Q: The target is a phage protein, with this sequence: MMAKEIINNTERFILVQIDKEGTERVVYQDFTGSFTTSDSASYAQDFKSEENAKKIAETLNLLYQLTGNQNGVKVVKEVVDRTDLSSDKSVDSETM

The starting minibinder is: SLIRELFLESIEDLTAKMSKDAKNVIGNMIIDNFGDFEKKIIKRAGGAKTRKELKQAAIDVIKEYLASENVQREVVRRLSALN

Structure prediction before any mutation:
């Protein structure tokens, strides 16, 4: 694979668990392969597509409902925009 | 047997609203543990005499299993592995 670009726009589809107090935790797969949650958004797993994320979230929410668990899971689209500020087109216009 | 019949009915009842993939994943996890479930159903039912009482015992045992955080994590793992 070519070198990964950091200065770009990216999208991820992540799952956020919300407990009865409203505390948000992202769903991720730890190094053992087990799924768990974290209050650090940087841990969130990318489920790759809205369809896949929705399937998993729907299943978890049905399990919570069946078992009396007051947790919920939301599908969230995460958009990250990293813009190069060292390049300024207005500066170029001004100096010309 | 009646307990096996009610067990299978209870799985279908509890997973009725789920997707095909979720039904397969959760159903297989429950069926893979049938021997343990049968013992728990008999123990919970005690002297229960009606089909309805035995069915409720089966539902309750399955719900207790599904309430486990480890089980819910495994459901997510198996569903994720399908992609």
């Amino acid at each position: 694979m070519m070198a990964k670009e950091i200065i770009n726009n990216t999208e991820r589809f992540i799952l956020v668990q919300i407990d009865k107090e409203g505390t948000e935790r992202v769903v991720y797969q730890d190094f053992t392969g087990s799924f768990t949650t974290s209050d650090s958004a940087s841990y969130a797993q990318d489920f790759k597509s809205e369809e896949n994320a929705k399937k998993i979230a729907e299943t978890l929410n049905l399990l919570y409902q069946l078992t009396g668990n007051q947790n919920g899971v939301k599908v969230v689209k995460e958009v990250v925009d990293r813009t190069d500020l060292s390049s300024d087109k207005s500066v170029d216009s001004e100096t010309m | 047997s009646l307990i096996r019949e009610l067990f299978l009915e209870s799985i279908e009842d509890l997973t009725a609203k789920m997707s095909k993939d979720a039904k397969n994943v959760i159903g297989n996890m429950i069926i893979d543990n049938f021997g343990d479930f049968e013992k728990k159903i008999i123990k919970r039912a005690g002297g229960a005499k009606t089909r309805k009482e035995l069915k409720q015992a089966a539902i309750d045992v399955i719900k207790e299993y599904l309430a486990s955080e480890n089980v819910q994590r495994e459901v997510v793992r198996r569903l994720s592995a399908l992609n």

A: Every structure and effect described here comes from computational prediction rather than measurement.

Q: Binder Lys17 rests against target Leu62, and binder Ile26 against target Leu63. In what direction, if any, would Lys17Glu+Ile26Val move binding?

A: Upward, by prediction, so this mutant becomes the running best. Glu17 still meets Leu62, Val26 only grazes target Thr59, and binder Met18 leaves Leu62. These contacts don't explain the gain, and neither change can be credited alone.

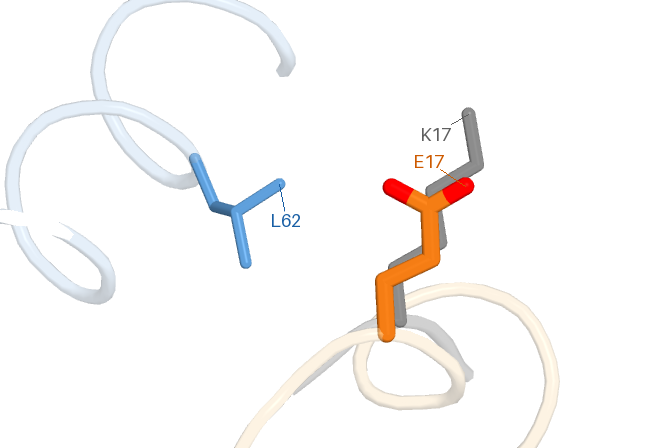
Lys17Glu beside target Leu62, with the old side chain gray, the new one orange and the target blue. Throughout, dashed lines are the polar contacts of just the one model drawn; the text goes by what most predictions agree on, which may be fewer bonds.

Q: In binder helix 4, Gln72 touches target Tyr64, and Val76 touches target Phe35, Ile56 and Leu60. With Gln72Met+Val76Tyr, would the binder hold on more firmly?

A: No, far less firmly in the prediction. Both new residues reach more of the target, and Tyr76 hydrogen-bonds to target Gln45, but binder Arg73 loses its hydrogen bond to the Phe35 backbone. Tyrosine may be too bulky here, though either change could be responsible.

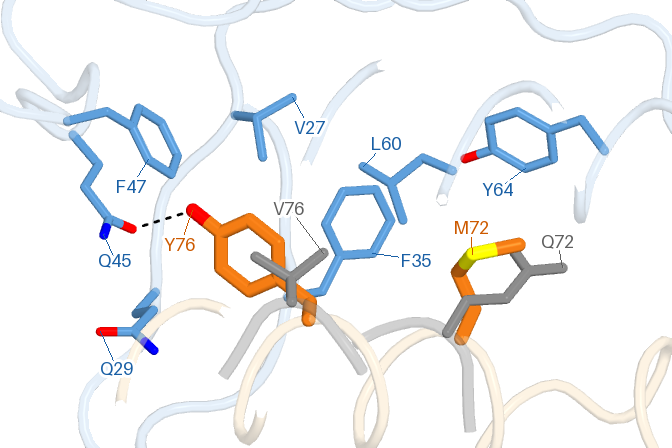
Gln72Met+Val76Tyr among target residues including Phe35, Gln45, Leu60 and Tyr64.

Q: Ser19, in a binder loop, lies against target Lys55. Assume Ser19Asp is introduced. Is binding predicted to drop?

A: No, it's predicted to stay level. Asp19 touches Lys55 without forming a salt bridge, which may be why the charge adds nothing. Ser19 stays.

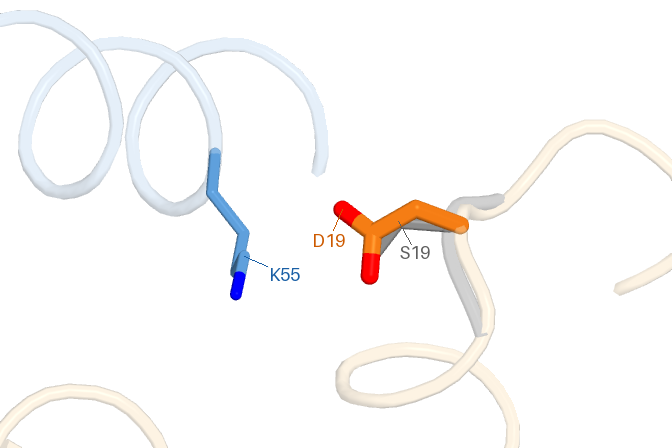
Ser19Asp beside target Lys55.

Q: Leu66, in binder helix 3, contacts target Leu63. Is the Leu66Arg mutant stronger or weaker than the running best?

A: Far weaker, as computed. The mutant can't be placed reliably on the target, so its contacts are unknown. A charged group is plausibly a poor partner for that leucine.

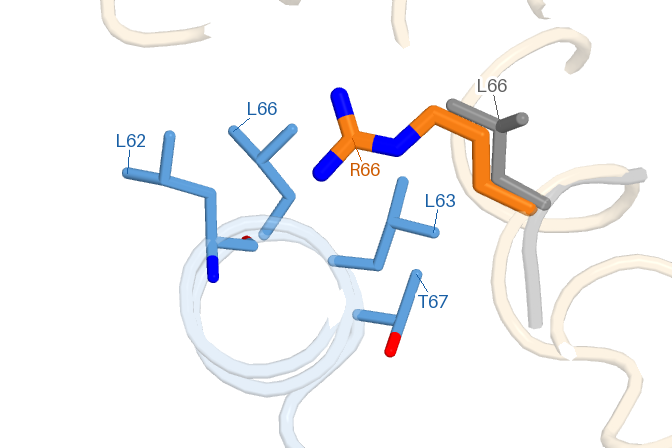
Leu66Arg laid onto the earlier design's pose, near target Leu62, Leu63, Leu66 and Thr67.

Q: Ser10, in binder helix 1, has no consistent target contact. Does the Ser10Ala mutant bind less or more avidly?

A: About equally avidly, by prediction. Alanine finds no lasting partner either, so the position probably matters little to the interface. Ser10 stays.

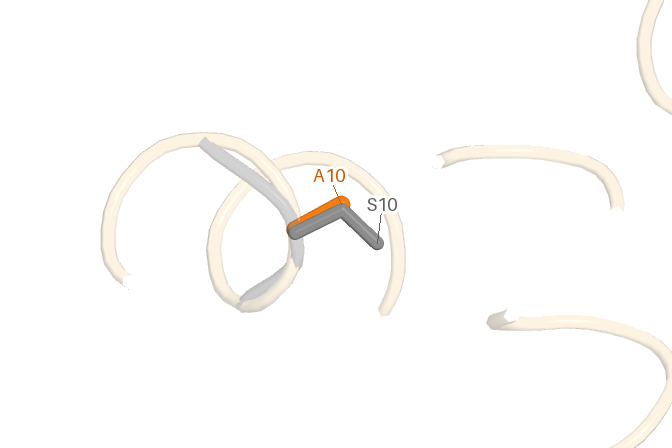
Ser10Ala, with no target residue close enough to draw.

Q: Binder Ala67 touches target Thr67, while binder Arg73 lies against target Phe35 and hydrogen-bonds to its backbone. Does Ala67Leu+Arg73Thr weaken or strengthen the grip?

A: It greatly weakens the predicted grip. Leu67 still meets Thr67, and Thr73 touches target Ser34 and Phe35, but the backbone bond disappears. Binder Gln72 and Arg77 also lose target Tyr64 and Phe35, respectively. The missing bond or crowding by leucine could be the cause.

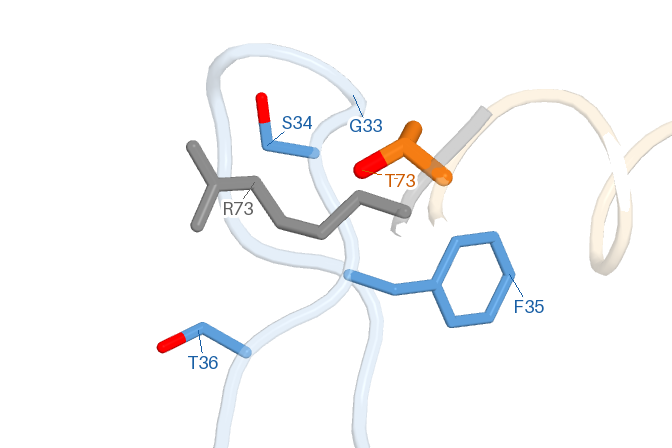
Arg73Thr beside target Gly33, Ser34, Phe35 and Thr36.

Q: Glu17, in a binder loop, sits against target Leu62. Which way, if any, would Glu17Met move binding?

A: Predicted binding stays put, and Glu17 is kept. Methionine touches the same leucine, suggesting that this contact gains little from a fully nonpolar side chain.

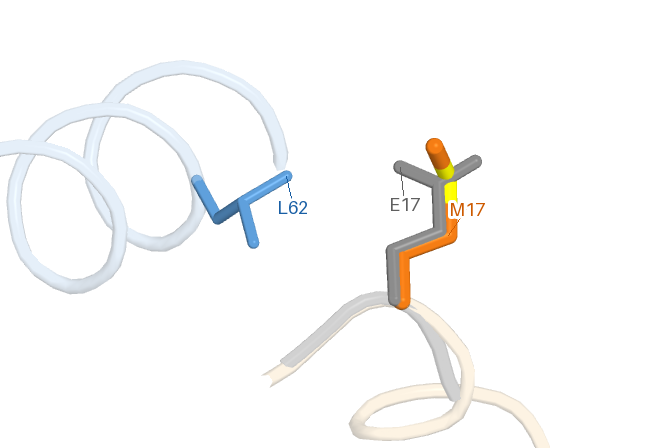
Glu17Met beside target Leu62.

Q: Asp21, in binder helix 2, forms a salt bridge with target Lys55. Would Asp21Tyr give a firmer hold?

A: No, the modelled hold is far looser. Tyr21 keeps no stable contact with the target. A neutral ring cannot replace the pairing of opposite charges, which likely accounts for the loss.

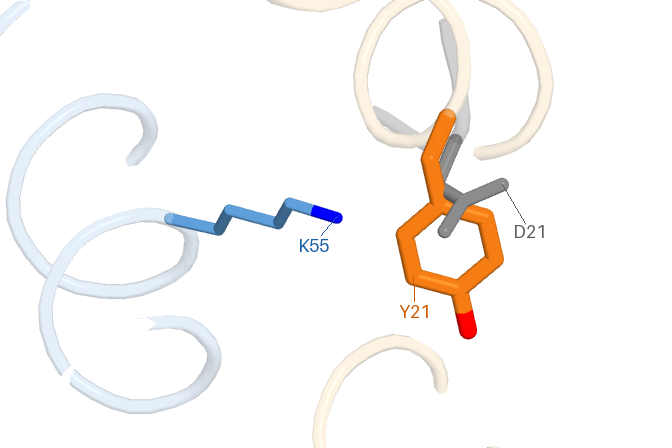
Asp21Tyr near target Lys55.

Q: Leu79, in binder helix 4, nestles against target Ile56 and Thr59. With Leu79Ile, is binding predicted to drop?

A: Yes, it's predicted to drop. Isoleucine keeps both partners and adds target Lys55, so the contacts alone don't explain it. Branching next to the backbone may suit this helix or the target surface less well.

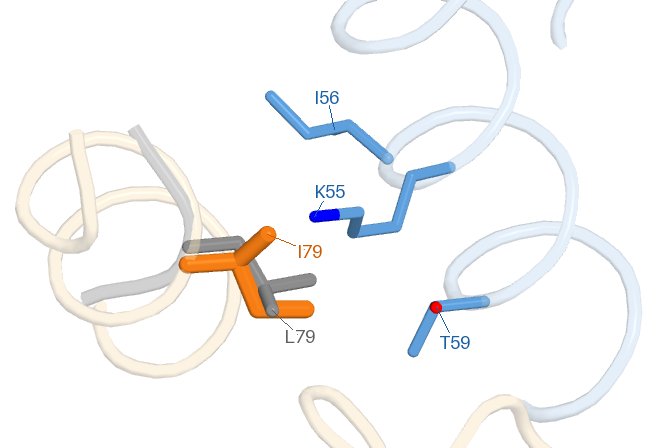
Leu79Ile beside target Lys55, Ile56 and Thr59.

Q: Ser80, next along that helix, touches target Phe35. Is Ser80Phe a stronger or weaker binder than the running best?

A: Stronger by prediction, and it becomes the running best. Phe80 reaches target Phe35, Gln45 and Phe47, while binder Arg73 gains a hydrogen bond to target Thr36. The ring probably covers an aromatic patch that serine is too small to span.

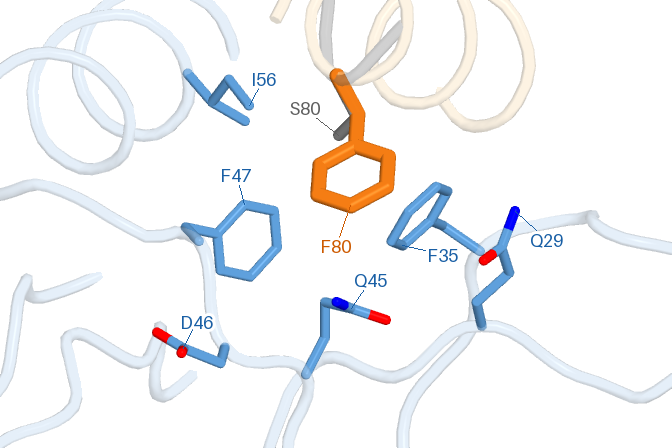
Ser80Phe among target residues including Phe35, Gln45 and Phe47.

Q: Binder Leu79 still meets target Ile56 and Thr59. Does the Leu79Tyr mutant bind less or more avidly?

A: Less avidly, as modelled. Tyr79 adds target Lys55 and a hydrogen bond to Thr59, but other contacts shift: binder Glu17 loses target Leu62, and binder Val75 trades target Leu63 for Thr59. The larger ring may disturb how the binder sits.

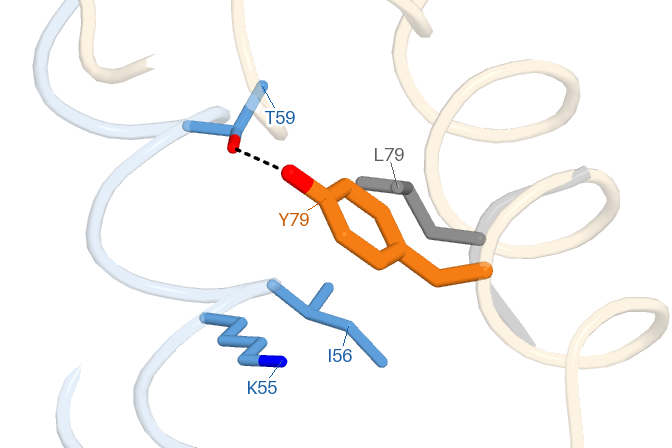
Leu79Tyr beside target Lys55, Ile56 and Thr59.

Q: Binder Arg73 now hydrogen-bonds to target Thr36 as well as the backbone of target Phe35. Does Arg73Ser weaken or strengthen the grip?

A: It strengthens the predicted grip and joins the running best. Ser73 gives up Thr36 but keeps the Phe35 contact and backbone bond. Binder Met18 regains target Leu62, binder Val76 adds target Phe47, and binder Phe80 trades Phe35 for target Lys48. A small residue that preserves the bond, which the threonine double mutant lacks, may let the helix settle better.

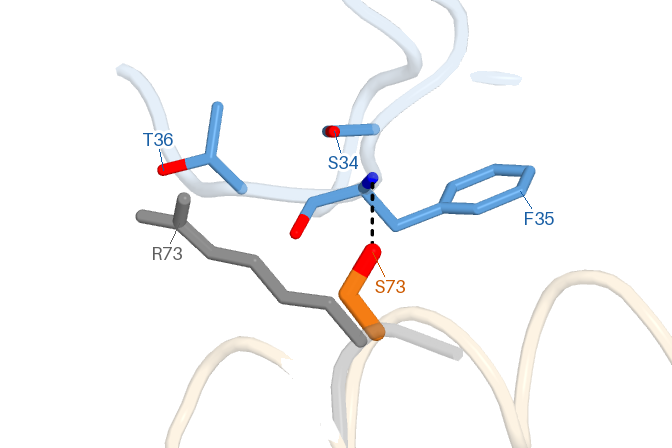
Arg73Ser beside target Ser34, Phe35 and Thr36.

Q: The binder's terminal Asn83 touches target Asn52. In what direction would Asn83Asp move binding?

A: In neither, by prediction, so Asn83 stays. Aspartate keeps that contact and adds a salt bridge to target Lys55. That lysine already pairs with binder Asp21, so another partner may offer little.

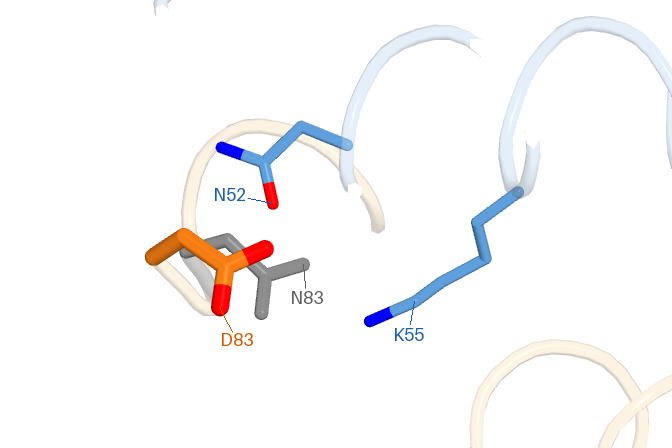
Asn83Asp beside target Asn52 and Lys55.

Q: Arg77, in binder helix 4, leans on target Phe35. With Arg77Gln, would the binder hold on more firmly?

A: No, the computed hold is about the same, and Arg77 stays. Glutamine retains Phe35 and hydrogen-bonds to the backbone of target Gly33, perhaps merely replacing a bond to water.

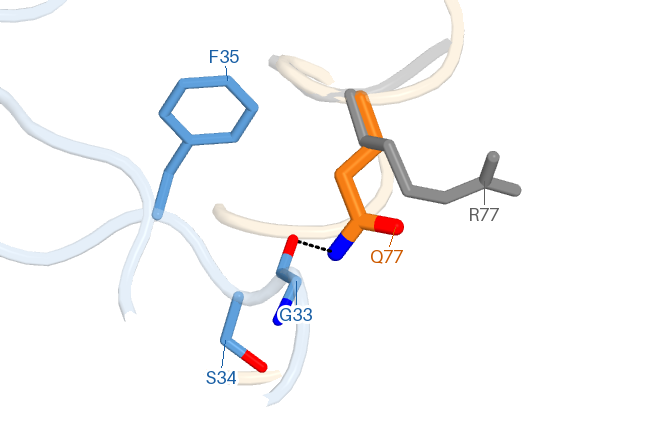
Arg77Gln beside target Gly33, Ser34 and Phe35.

Q: Ala22, in binder helix 2, contacts target Thr59. Assume Ala22Ser is introduced. Is binding predicted to drop?

A: No, it's predicted to stay level, and Ala22 remains. Serine keeps the contact and adds a hydrogen bond to Thr59. Either small side chain seems to fit.

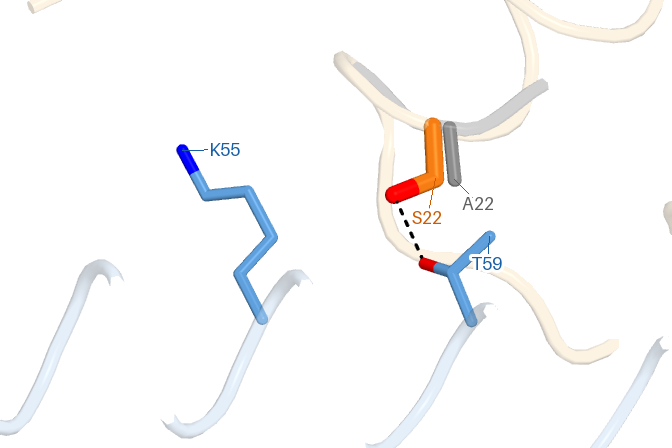
Ala22Ser near target Lys55 and Thr59.

Q: Lys63, in binder helix 3, only brushes target Leu66 and Thr67. Is Lys63Phe stronger or weaker than the running best?

A: Weaker, by prediction. The ring likewise just skims those residues, and binder Met18 loses target Leu62. The effect may be indirect, as the local contacts don't explain it.

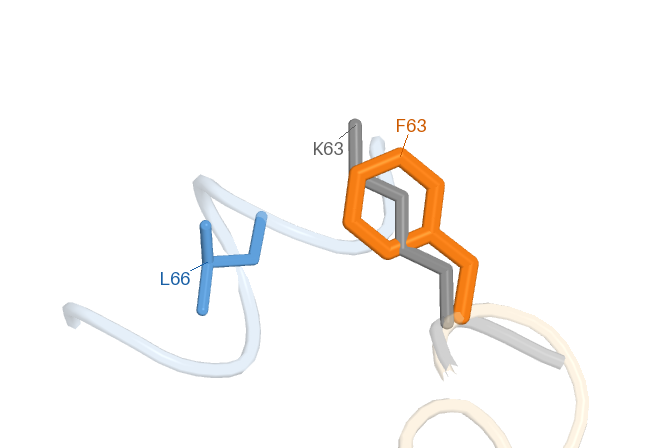
Lys63Phe near target Leu66.

Q: Binder Val76 sits among target Phe35, Phe47, Ile56 and Leu60, and binder Leu79 against target Ile56 and Thr59. Does Val76Ala+Leu79Gln bind less or more avidly?

A: Far less avidly, as computed. Ala76 loses Phe47 and Ile56, while Gln79 touches Ile56 and hydrogen-bonds to Thr59. Binder Glu17 and Met18 both leave target Leu62. Reduced nonpolar packing is the likely cause, though the two changes can't be separated.

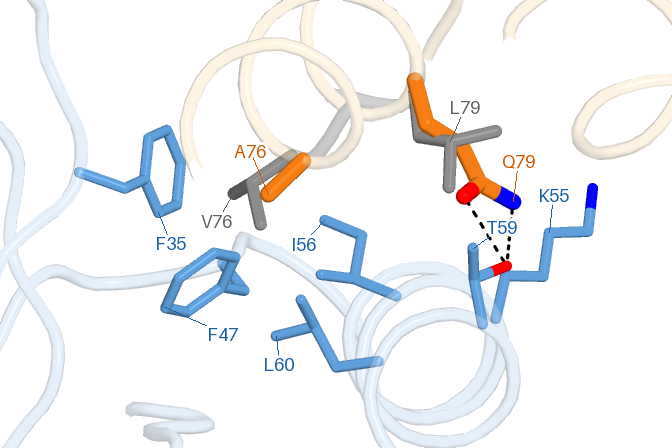
Val76Ala+Leu79Gln among target Phe35, Phe47, Lys55, Ile56, Thr59 and Leu60.

Q: Which design is best overall?

A: The one carrying Lys17Glu+Ile26Val+Arg73Ser+Ser80Phe. It is predicted to bind far better than the start, with a confidently modelled interface. Its sequence is: SLIRELFLESIEDLTAEMSKDAKNVVGNMIIDNFGDFEKKIIKRAGGAKTRKELKQAAIDVIKEYLASENVQSEVVRRLFALN

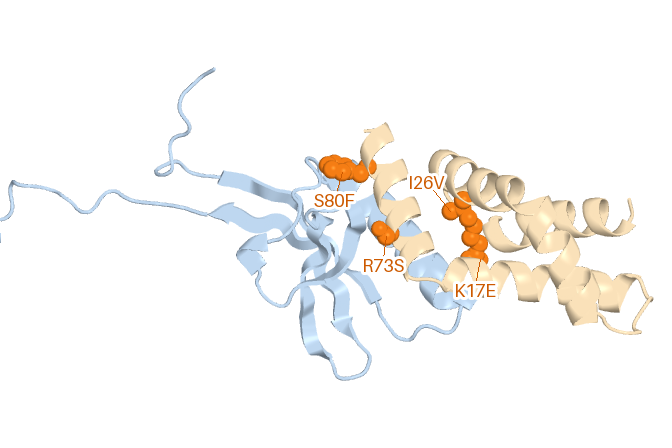
The final complex, with the target pale blue, the binder pale orange and side chains that differ from the start as orange spheres.

Q: What does this target want from a binder?

A: The predictions favor well-fitted nonpolar side chains on binder helix 4, facing target Phe35, Phe47, Ile56 and Leu60. That means phenylalanine at 80, leucine rather than isoleucine or tyrosine at 79, and probably valine at 76, which is only varied alongside other changes. They also favor binder Leu66 against target Leu63, and two polar links: a small binder Ser73 bonded to the target Phe35 backbone, and an acidic binder Asp21 paired with target Lys55.

They disfavor losing that salt bridge, or placing arginine at binder position 66 or phenylalanine at 63. Extra hydrogen bonds or salt bridges from binder positions 22, 77 and 83 bring no predicted gain, so fit appears to matter more than simply adding contacts.